Scientist: The target is the cadmium-sensing regulator CadC from Eubacteriales, and the binder is an 87-residue minibinder.

Target sequence: MANLNQSSEDITCQVWFCDEEKVQQIQAELEGVDGMSLILKALADDTRVKIAYALSKTEMCVCDVAKLIGASSNVASYHLRTLNHLGLARYRKDGKMVYYSLADEHIANLVREVFEYARERSRR

Starting binder sequence: SNEEEESEEDKKEKKEILKELEEAKKLVESEGNVSKEELKEIFMRIAKKLIEYLKDSEEAEDKFDVIEGSIDLDEFELVSLLIERAL

Backbone model:
């Protein structure tokens, strides 16, 4: 693709100029942005991402989550508290019930997009 | 970090925990240089310092339970995130 020995005034990428400028531009965009991989790792658990998806759709109490994932209340509580302590989920108390929801619409959108992608790959 | 308006002792404790956490994170990234059992001990030690830093409240105990569970599951990168969020 690159034209070797082209002048610096051409309208296309130069072999050595275009590579360096694109990298520097992206590096500048990434500066000061931390935690992307750790957030993705928090969701990279088959059980926890299903819970996050469900919370993107509706509030859920601990027993609903336990039933959803086919696990004990202790296991469901662990996942929900993990999401909460990471700032990905919040809860509210209503009488004796505790209802969880996602803390941020950006996370809800992310999880929904992951779900849609996975669903499309599961279709024959 | 200037997130907390706490005593100088609290600032020193937070800084020490963060320093130990960074060292532990490097060990996790160095695959195979440290056994999983040794990593569990390192992160558990850090987690115990964290709960003392948080003054042993009910909220601190809940955070510790989640961190301990994550250590038991060998989710060390998640443990690091949980500790950072707690500080």
């Amino acid at each position: 693709m690159a034209n070797l020995n082209q002048s610096s005034e051409d309208i296309t990428c130069q072999v050595w100029f275009c590579d360096e400028e694109k990298v520097q531009q992206i590096q500048a965009e990434l500066e000061g942005v931390d935690g992307m991989s750790l957030i993705l790792k928090a969701l990279a658990d088959d059980t926890r991402v299903k819970i996050a998806y469900a919370l993107s759709k509706t509030e859920m109490c601990v027993c609903d989550v336990a039933k959803l994932i086919g696990a004990s209340s202790n296991v469901a509580s662990y996942h929900l508290r993990t999401l909460n302590h990471l700032g990905l989920a919040r809860y509210r108390k209503d009488g004796k019930m505790v209802y969880y929801s996602l803390a941020d619409e950006h996370i809800a959108n992310l999880v929904r997009e992951v779900f849609e992608y996975a669903r499309e790959r599961s279709r024959r | 970090s200037n997130e907390e308006e706490e005593s100088e002792e609290d600032k020193k404790e937070k800084k020490e925990i963060l320093k130990e956490l960074e060292e532990a994170k490097k060990l996790v990234e160095s695959e195979g240089n440290v056994s999983k059992e040794e990593l569990k001990e390192i992160f558990m030690r850090i987690a115990k310092k964290l709960i003392e830093y948080l003054k042993d409240s009910e909220e601190a105990e809940d955070k510790f339970d989640v961190i301990e569970g994550s250590i038991d599951l060998d989710e060390f990168e998640l443990v690091s995130l949980l500790i950072e969020r707690a500080l």

Everything discussed here, structures and rankings alike, is a computational prediction; no assay has measured binding. Trial 1 is Glu31Gly, in a binder loop. How does it fare?

Colleague: It ranks level with the starting design in the prediction. Neither the old glutamate nor the new glycine keeps a steady contact with the target, so a change of side chain here probably has little to act on. The starting design remains the current lead.

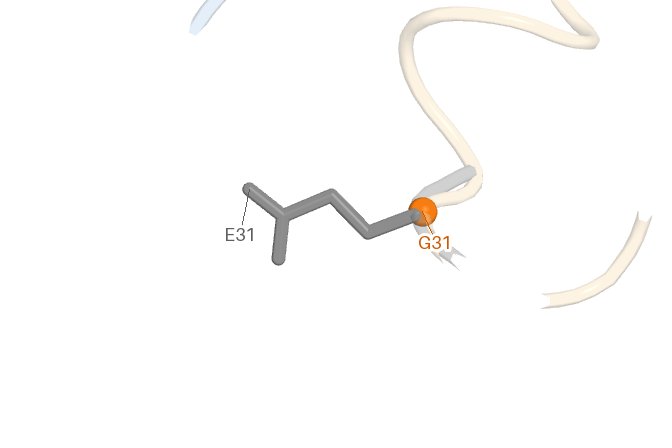
Close-up of Glu31Gly with the old side chain in gray and the new one in orange; no target residue is close enough to be drawn. The close-ups each come from a single predicted structure, whose polar contacts are dashed; only those that persist from model to model count as bonds in the text.

Scientist: Trial 2 is Ser70Val, on the binder's helix 3. What happens?

Colleague: It comes out behind in the prediction. In the lead, binder Ser70 hydrogen-bonds to the target's Tyr78. Valine's side chain cannot form that bond and is bulkier, and either difference could matter. The model gives no dependable placement for the variant, so its new contacts are unknown. Serine stays.

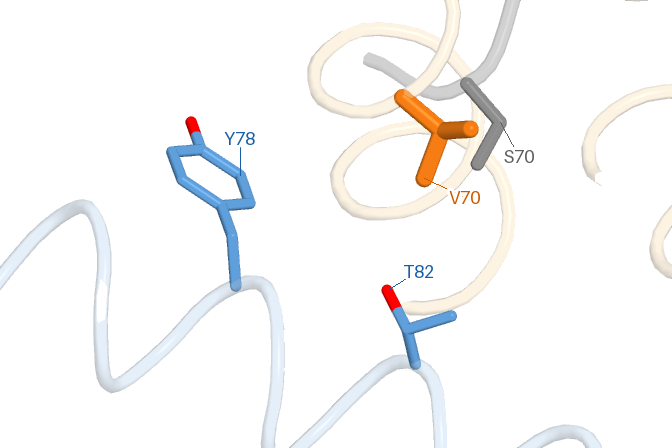
Close-up of Ser70Val with the target's Tyr78 and Thr82.

Scientist: Trial 3 moves to helix 4 of the binder, with Glu77Leu. Does a greasy side chain work there?

Colleague: Not in the prediction, where it falls behind the lead. Binder Glu77 lies against the target's Lys41 and forms a salt bridge with it. Leucine has no charge to offer that lysine, which plausibly explains the loss, though the variant's own pose is too uncertain to read. Glu77 is kept.

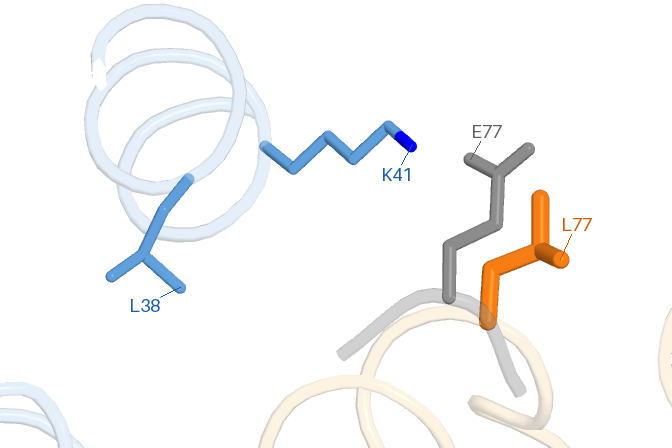
Close-up of Glu77Leu with the target's Leu38 and Lys41.

Scientist: Trial 4 combines Asp62Ala/Val66Thr/Glu77Asp/Leu82Ile, two substitutions on helix 3 and two on helix 4. What is the result?

Colleague: A predicted loss against the current lead. Before the change, binder Asp62 pairs with the target's Arg81 and hydrogen-bonds to His85, while Val66 rests against Arg81, Thr82 and His85. Glu77 holds Lys41, and Leu82 covers the target's Leu86. Alanine gives up a charge that suits Arg81, which may contribute, but four changes at once leave the blame unassigned. The new contacts can't be trusted. The lead is unchanged.

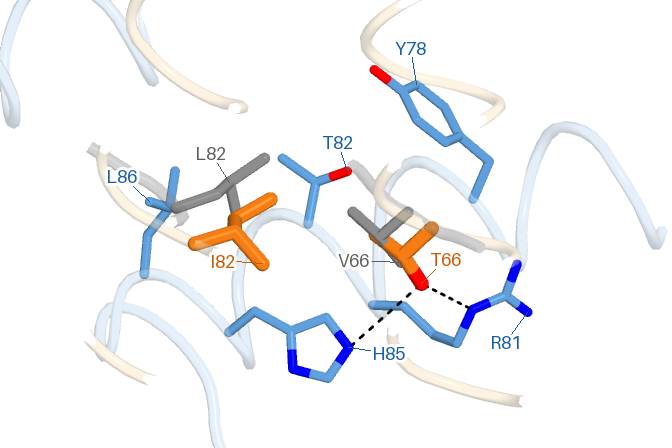
Close-up of Val66Thr and Leu82Ile with the target's Tyr78, Arg81, Thr82, His85 and Leu86.

Scientist: Trial 5 is Lys63Gln/Glu75Leu/Leu78Val/Leu82Arg: one site on helix 3, one in the loop before helix 4, and two on helix 4. Ahead or behind?

Colleague: Behind, in the prediction. In the lead, binder Lys63 lies against the target's His85, Leu78 against Thr82 and Leu82 against Leu86. Glu75 has a mixed position: it pairs with the target's Arg48 but sits near the like-charged Asp45. Swapping Leu82 for a charged arginine beside greasy Leu86 looks unfavorable, yet the trial can't isolate it, and the model doesn't settle the new side chains. None of the four is carried forward.

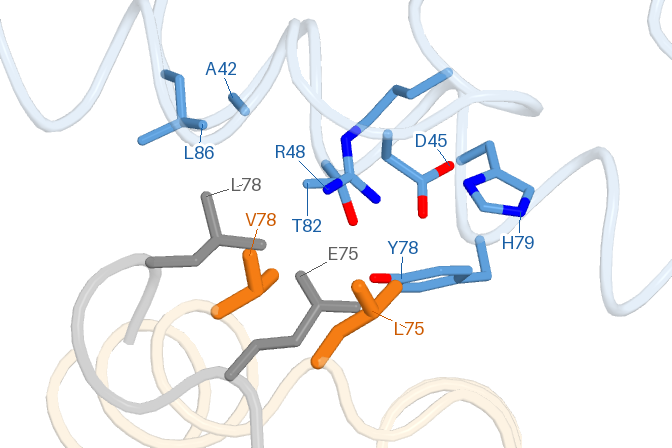
Close-up of Glu75Leu and Leu78Val with target residues including Asp45, Arg48, Tyr78, Thr82 and Leu86.

Scientist: Trial 6 is Lys63Ala/Leu73Val/Glu75Leu/Glu77Ile. It trims two helix 3 side chains and removes two acids, one in the loop and one on helix 4. How does it rank?

Colleague: The prediction puts it behind the current lead. Binder Leu73 covers the target's Tyr78, and Lys63 touches His85. The two acids, Glu75 and Glu77, pair with the target's Arg48 and Lys41. Losing both negative charges opposite two positive residues is a likely cost, but the separate contributions are hidden. What replaces those contacts remains unclear, and the starting design still leads.

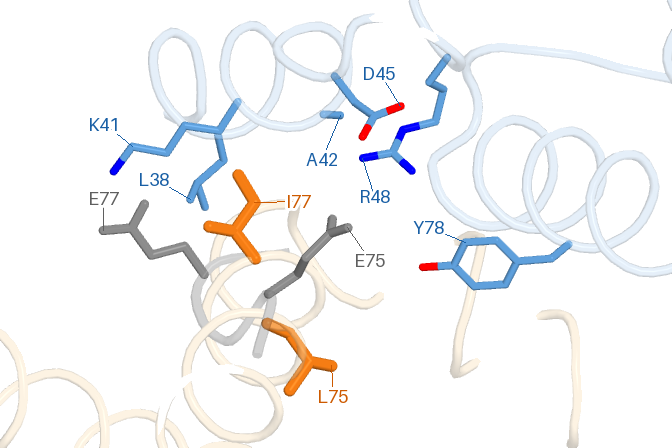
Close-up of Glu77Ile and Glu75Leu, laid onto the earlier design's pose, with target residues including Lys41, Asp45, Arg48 and Tyr78.

Scientist: Trial 7 is a single substitution on helix 3, Gly69Asp. What does a side chain do at that spot?

Colleague: It comes out plainly ahead in the prediction. Binder Gly69 has only a marginal contact with the target's Tyr78, whereas Asp69 rests against that tyrosine. The likely reason is simple: glycine has no side chain to cover the ring, and aspartate has one. This design becomes the current lead, so Asp69 is carried forward.

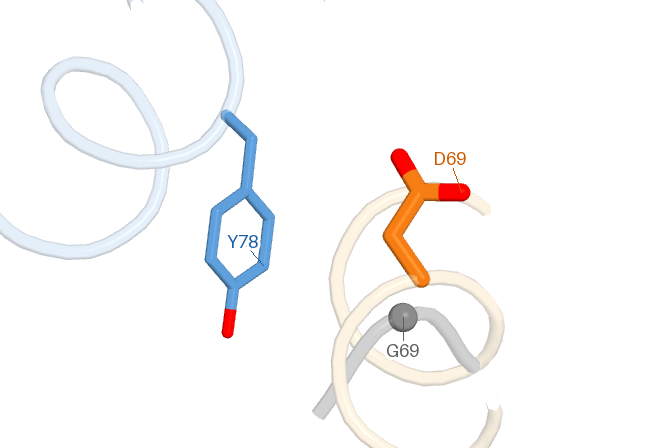
Close-up of Gly69Asp with the target's Tyr78.

Scientist: Trial 8 builds on that with Val66Leu/Asp69Leu/Glu75Asp/Leu78Phe. That enlarges three side chains and shortens the loop acid. The outcome?

Colleague: A large predicted loss. In the lead, binder Val66 touches the target's Arg81, Thr82 and His85, Asp69 covers Tyr78, and Leu78 meets Thr82. Glu75 is close to the like-charged Asp45, with no salt bridge to Arg48 in this pose. Added bulk at already occupied sites may be hard to fit, but no single change can be blamed, and the altered interface isn't reliably modelled. The lead keeps all four original residues.

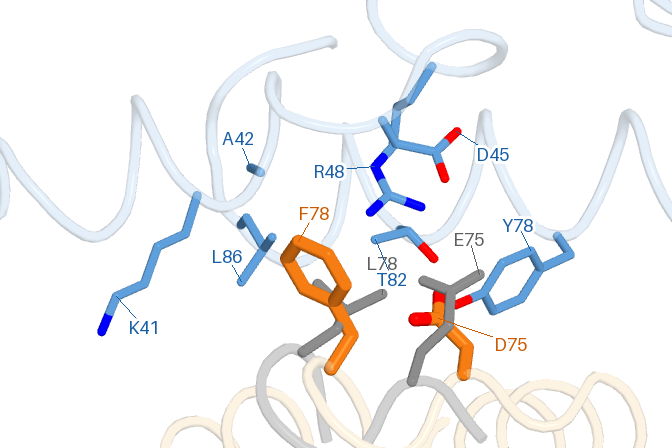
Close-up of Leu78Phe and Glu75Asp with target residues including Lys41, Asp45, Arg48, Tyr78 and Thr82.

Scientist: Trial 9 is Asp65Glu, on helix 3. The charge stays and the side chain gets longer. Does that help?

Colleague: The prediction calls it a tie with the current lead. Binder Asp65 only grazes the target's Arg81, while Glu65 forms a salt bridge with it. The longer acid probably reaches the arginine better, but the extra contact brings no clear predicted gain. The contacts don't explain why. Asp65 stays for now.

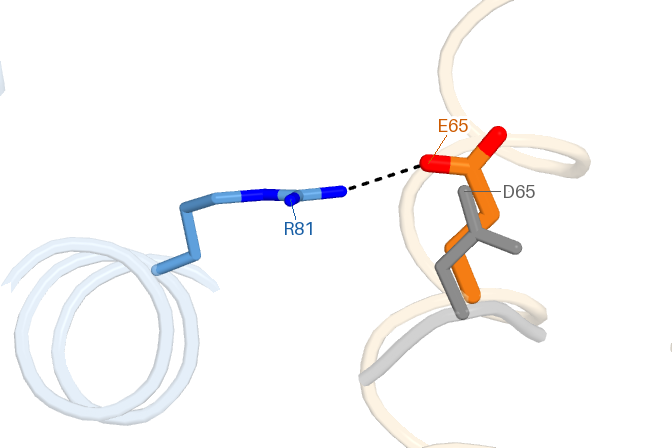
Close-up of Asp65Glu with the target's Arg81.

Scientist: Trial 10 is Lys63Leu, also on helix 3. This site has so far changed only alongside others. What happens alone?

Colleague: It comes out far ahead in the prediction. Binder Lys63 already lies against the target's His85, and Leu63 does too, with its backbone now hydrogen-bonding to the same histidine. A greasy side chain may suit that packing better than a charged one. Leu63 joins Asp69 in the new current lead.

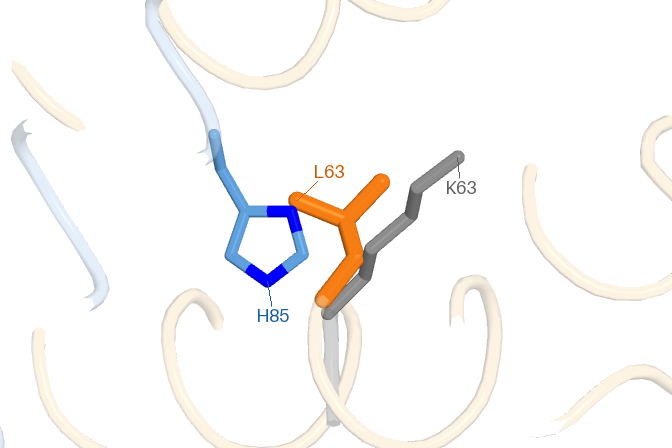
Close-up of Lys63Leu with the target's His85.

Scientist: Trial 11 is Leu78Ile on helix 4, a swap between side chains of the same size. Does the shape matter?

Colleague: Not noticeably: the two designs are level in the prediction. Binder Leu78 touches the target's Arg48 and Thr82, while Ile78 keeps only Arg48. Meanwhile, the nearby binder Glu75 regains a salt bridge with Arg48 and adds a hydrogen bond to Tyr78. Those gains may offset the lost contact. Leu78 remains in the lead.

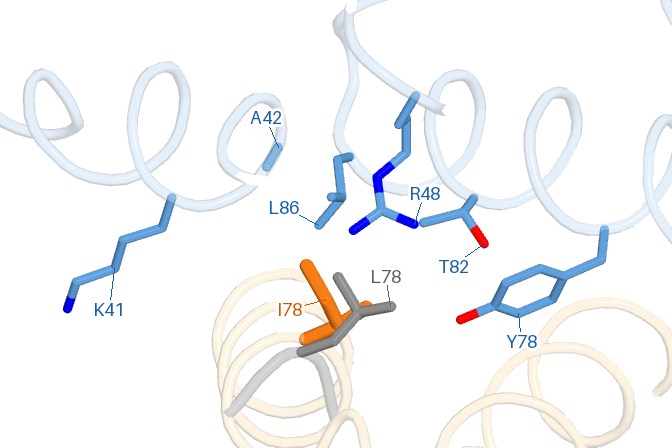
Close-up of Leu78Ile with target residues including Lys41, Arg48, Tyr78, Thr82 and Leu86.

Scientist: Trial 12 returns to position 65 on helix 3 with Asp65Trp. Can a large aromatic side chain find something to cover?

Colleague: It comes out behind in the prediction. Binder Trp65 only brushes the target's Arg81, much as Asp65 does. So the added bulk wins no firm contact, and the negative charge that suits arginine is gone. That is a plausible reason for the loss. Asp65 stays.

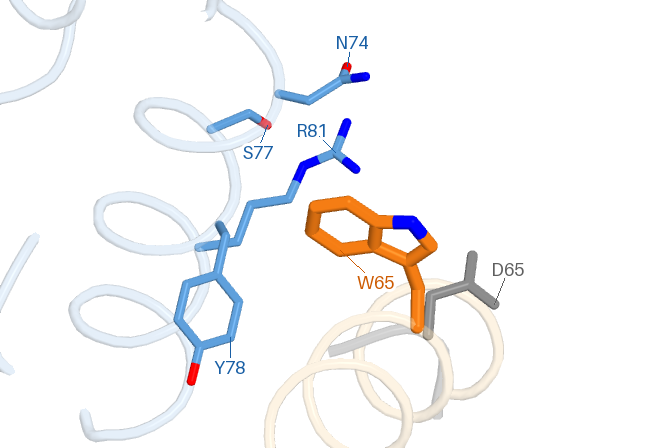
Close-up of Asp65Trp with the target's Asn74, Ser77, Tyr78 and Arg81.

Scientist: Trial 13 is Glu59Asp/Asp65Glu/Ser70Ala/Leu78Ile, three substitutions on helix 3 and one on helix 4. Two of them have ranked level alone. And together?

Colleague: Together they give a plain predicted gain. Residue 59 stays at the fringe of the target's His85. Glu65 forms its salt bridge with Arg81, and Ala70 replaces a hydrogen bond to Tyr78 with direct packing. Ile78 touches Arg48 but not Thr82. Binder Glu75 now pairs with Arg48 and both packs against and hydrogen-bonds to Tyr78, while Leu63 loses its backbone hydrogen bond to His85. A small, nonpolar alanine may suit the tyrosine ring, but the gain belongs to the set. All four are carried into the new current lead.

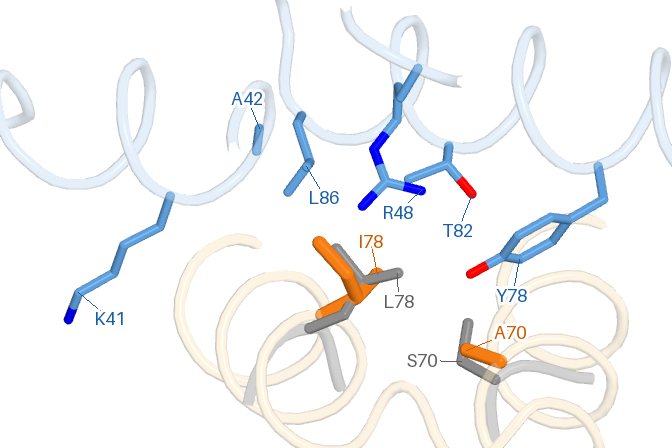
Close-up of Leu78Ile and Ser70Ala with target residues including Lys41, Arg48, Tyr78, Thr82 and Leu86.

Scientist: Trial 14 is Asp62Glu/Leu63Lys/Val66Trp/Glu77Arg. It restores the original lysine at 63, enlarges two other helix 3 side chains and reverses a charge on helix 4. How does it do?

Colleague: It falls far behind in the prediction. In the lead, binder Asp62 pairs with the target's Arg81 and also contacts His85, which Leu63 covers too. Val66 touches Tyr78, Arg81, Thr82 and His85. Glu77 pairs with Lys41, so arginine there would set positive against positive, a likely penalty. Still, the loss is shared among four changes, and the variant's contacts can't be read with confidence. The lead stands.

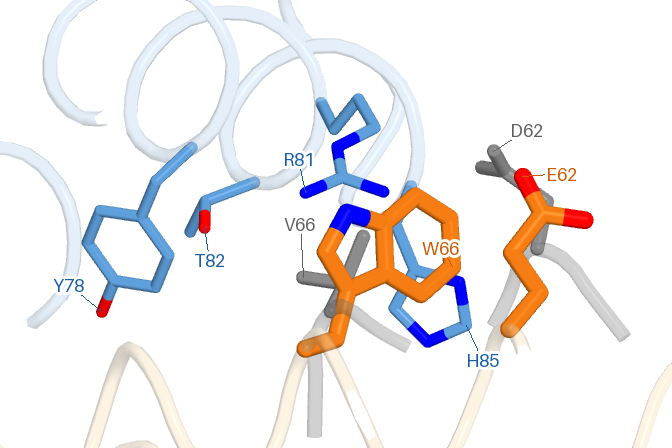
Close-up of Val66Trp and Asp62Glu with the target's Tyr78, Arg81, Thr82 and His85.

Scientist: Trial 15 is Ser57Glu, in a binder loop. Does adding a negative charge there matter?

Colleague: It ranks level with the current lead in the prediction. Ser57 has no lasting contact with the target, and Glu57 finds none either. The new charge seems to have no close partner. Ser57 is retained.

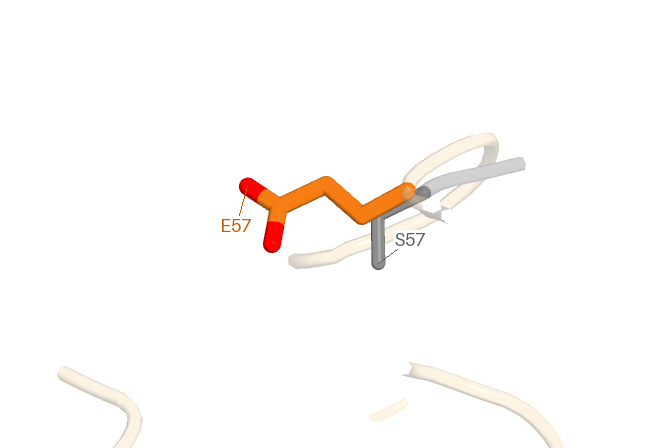
Close-up of Ser57Glu; no target residue is close enough to be drawn.

Scientist: Trial 16 is Glu65His/Leu73Phe/Glu75Tyr/Glu77Gln. Three acids go, and two aromatics arrive near the target's Tyr78. Is that a fair trade?

Colleague: Far from it, in the prediction: this is a large loss. Binder Phe73 still covers Tyr78, as Leu73 does, and Tyr75 touches it too. But Tyr75 loses Glu75's salt bridge with Arg48 and hydrogen bond to Tyr78. His65 merely skims Arg81, and Gln77 has no steady hold on Lys41. Three charge pairings disappear together, which is the likeliest reason, though their shares can't be separated. The lead doesn't change.

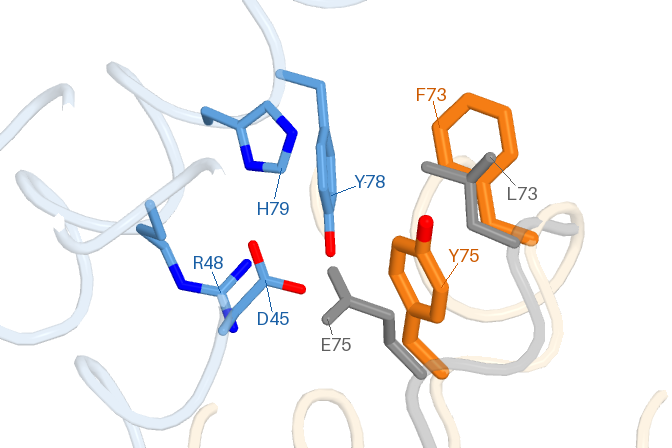
Close-up of Glu75Tyr and Leu73Phe with the target's Asp45, Arg48, Tyr78 and His79.

Scientist: Trial 17 is Glu75Ile/Glu77Tyr/Ile78Tyr/Leu81Val, in the loop and along helix 4. What does the prediction say?

Colleague: That it is far behind the current lead. Before the change, binder Glu75 pairs with the target's Arg48 and contacts Tyr78, while Glu77 pairs with Lys41. Ile78 rests on Arg48, and Leu81 covers Leu38 and Lys41. The loss of two acids facing basic residues probably hurts, but the two bulky tyrosines or the smaller valine could contribute as well. The new arrangement is too uncertain to decide. All four substitutions are dropped.

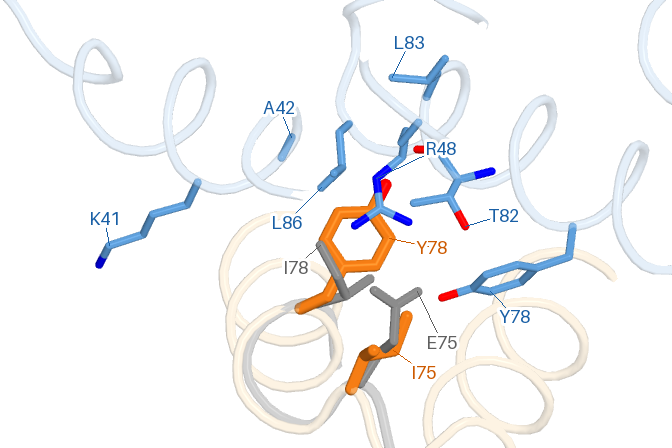
Close-up of Ile78Tyr and Glu75Ile, laid onto the earlier design's pose, with target residues including Lys41, Arg48, Tyr78, Thr82 and Leu86.

Scientist: Trial 18 makes gentler changes: Ala70Ser/Glu77Asp/Ile78Val/Leu82Met, one on helix 3 and three on helix 4. Are they tolerated?

Colleague: Not as a set; they come out behind in the prediction. Binder Ser70 regains the hydrogen bond to the target's Tyr78, but Glu75 stops packing against that ring. Asp77 no longer holds Lys41, perhaps because its side chain is shorter. Val78 has only weak contacts with Arg48, Thr82 and Leu86, whereas Met82 keeps Leu86 and adds His85. The lead holds, with the cause still shared.

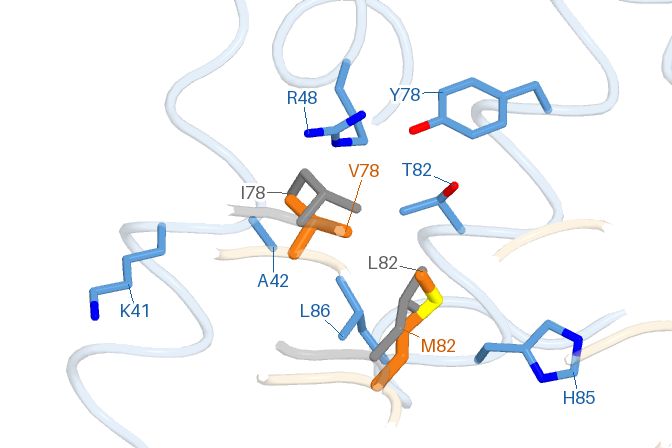
Close-up of Ile78Val and Leu82Met with target residues including Lys41, Arg48, Tyr78, His85 and Leu86.

Scientist: Trial 19 is Arg45Lys on helix 2, one positive residue for another. Does it register?

Colleague: No, it is level with the current lead in the prediction. Neither Arg45 nor Lys45 keeps a steady contact with the target, and the charge is the same. Arg45 stays.

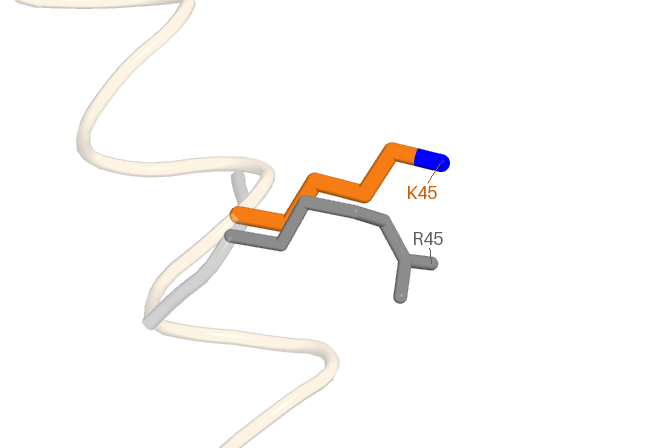
Close-up of Arg45Lys; no target residue is close enough to be drawn.

Scientist: Which design is best overall, then?

Colleague: The lead from trial 13, which is predicted to be far ahead of the starting design. It carries Glu59Asp/Lys63Leu/Asp65Glu/Gly69Asp/Ser70Ala/Leu78Ile.

Final binder sequence: SNEEEESEEDKKEKKEILKELEEAKKLVESEGNVSKEELKEIFMRIAKKLIEYLKDSEDAEDLFEVIEDAIDLDEFEIVSLLIERAL

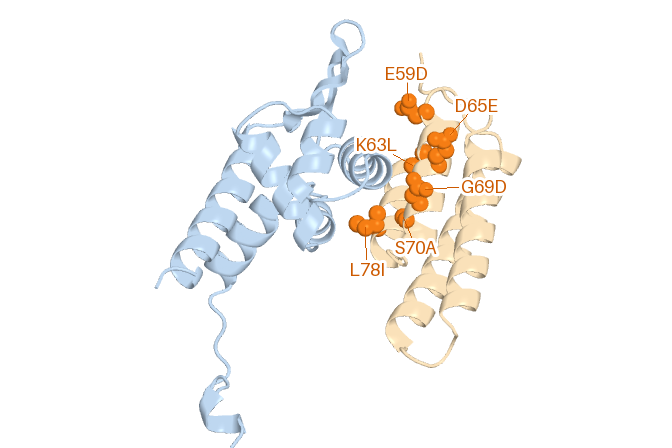
The whole final complex, with the target in pale blue, the binder in pale orange and the side chains that differ from the start as orange spheres.

Scientist: What does this target want from a binder?

Colleague: The predictions favor acids facing its basic residues, with compact nonpolar side chains between them. On helix 3, Asp62 and Glu65 face the target's Arg81. At 65 the acid's length makes little difference alone, while tryptophan is predicted to be worse. Leucine at 63, against His85, has the clearest support as a single change.

Around the target's Tyr78, the predictions favor Asp69 over glycine. Position 70 looks best small: valine loses alone, while alanine appears in a winning set, so serine's hydrogen bond seems dispensable. Val66 and Leu73 also belong to this surface, and every replacement tried there sits in a losing combination.

In the loop, Glu75 can serve both Arg48 and Tyr78, despite having Asp45 nearby. On helix 4, Glu77 answers Lys41. Leucine there loses alone, and the other replacements, even aspartate, lose in company. Position 78 accepts leucine or isoleucine, while Leu81 and Leu82 cover the target's Leu38 and Leu86. Arg85 hydrogen-bonds to the target's backbone at His85 and Leu86, but no trial tests it.

Scientist: And what is best avoided?

Colleague: Removing the acids opposite Lys41, Arg48 and Arg81, or crowding the nonpolar sites with large side chains. Both patterns recur among the predicted losses, though mostly in groups of four, so the evidence for each site is weaker than the overall trend. Positions 31, 45 and 57 lack steady target contacts, and the changes tried there make no predicted difference.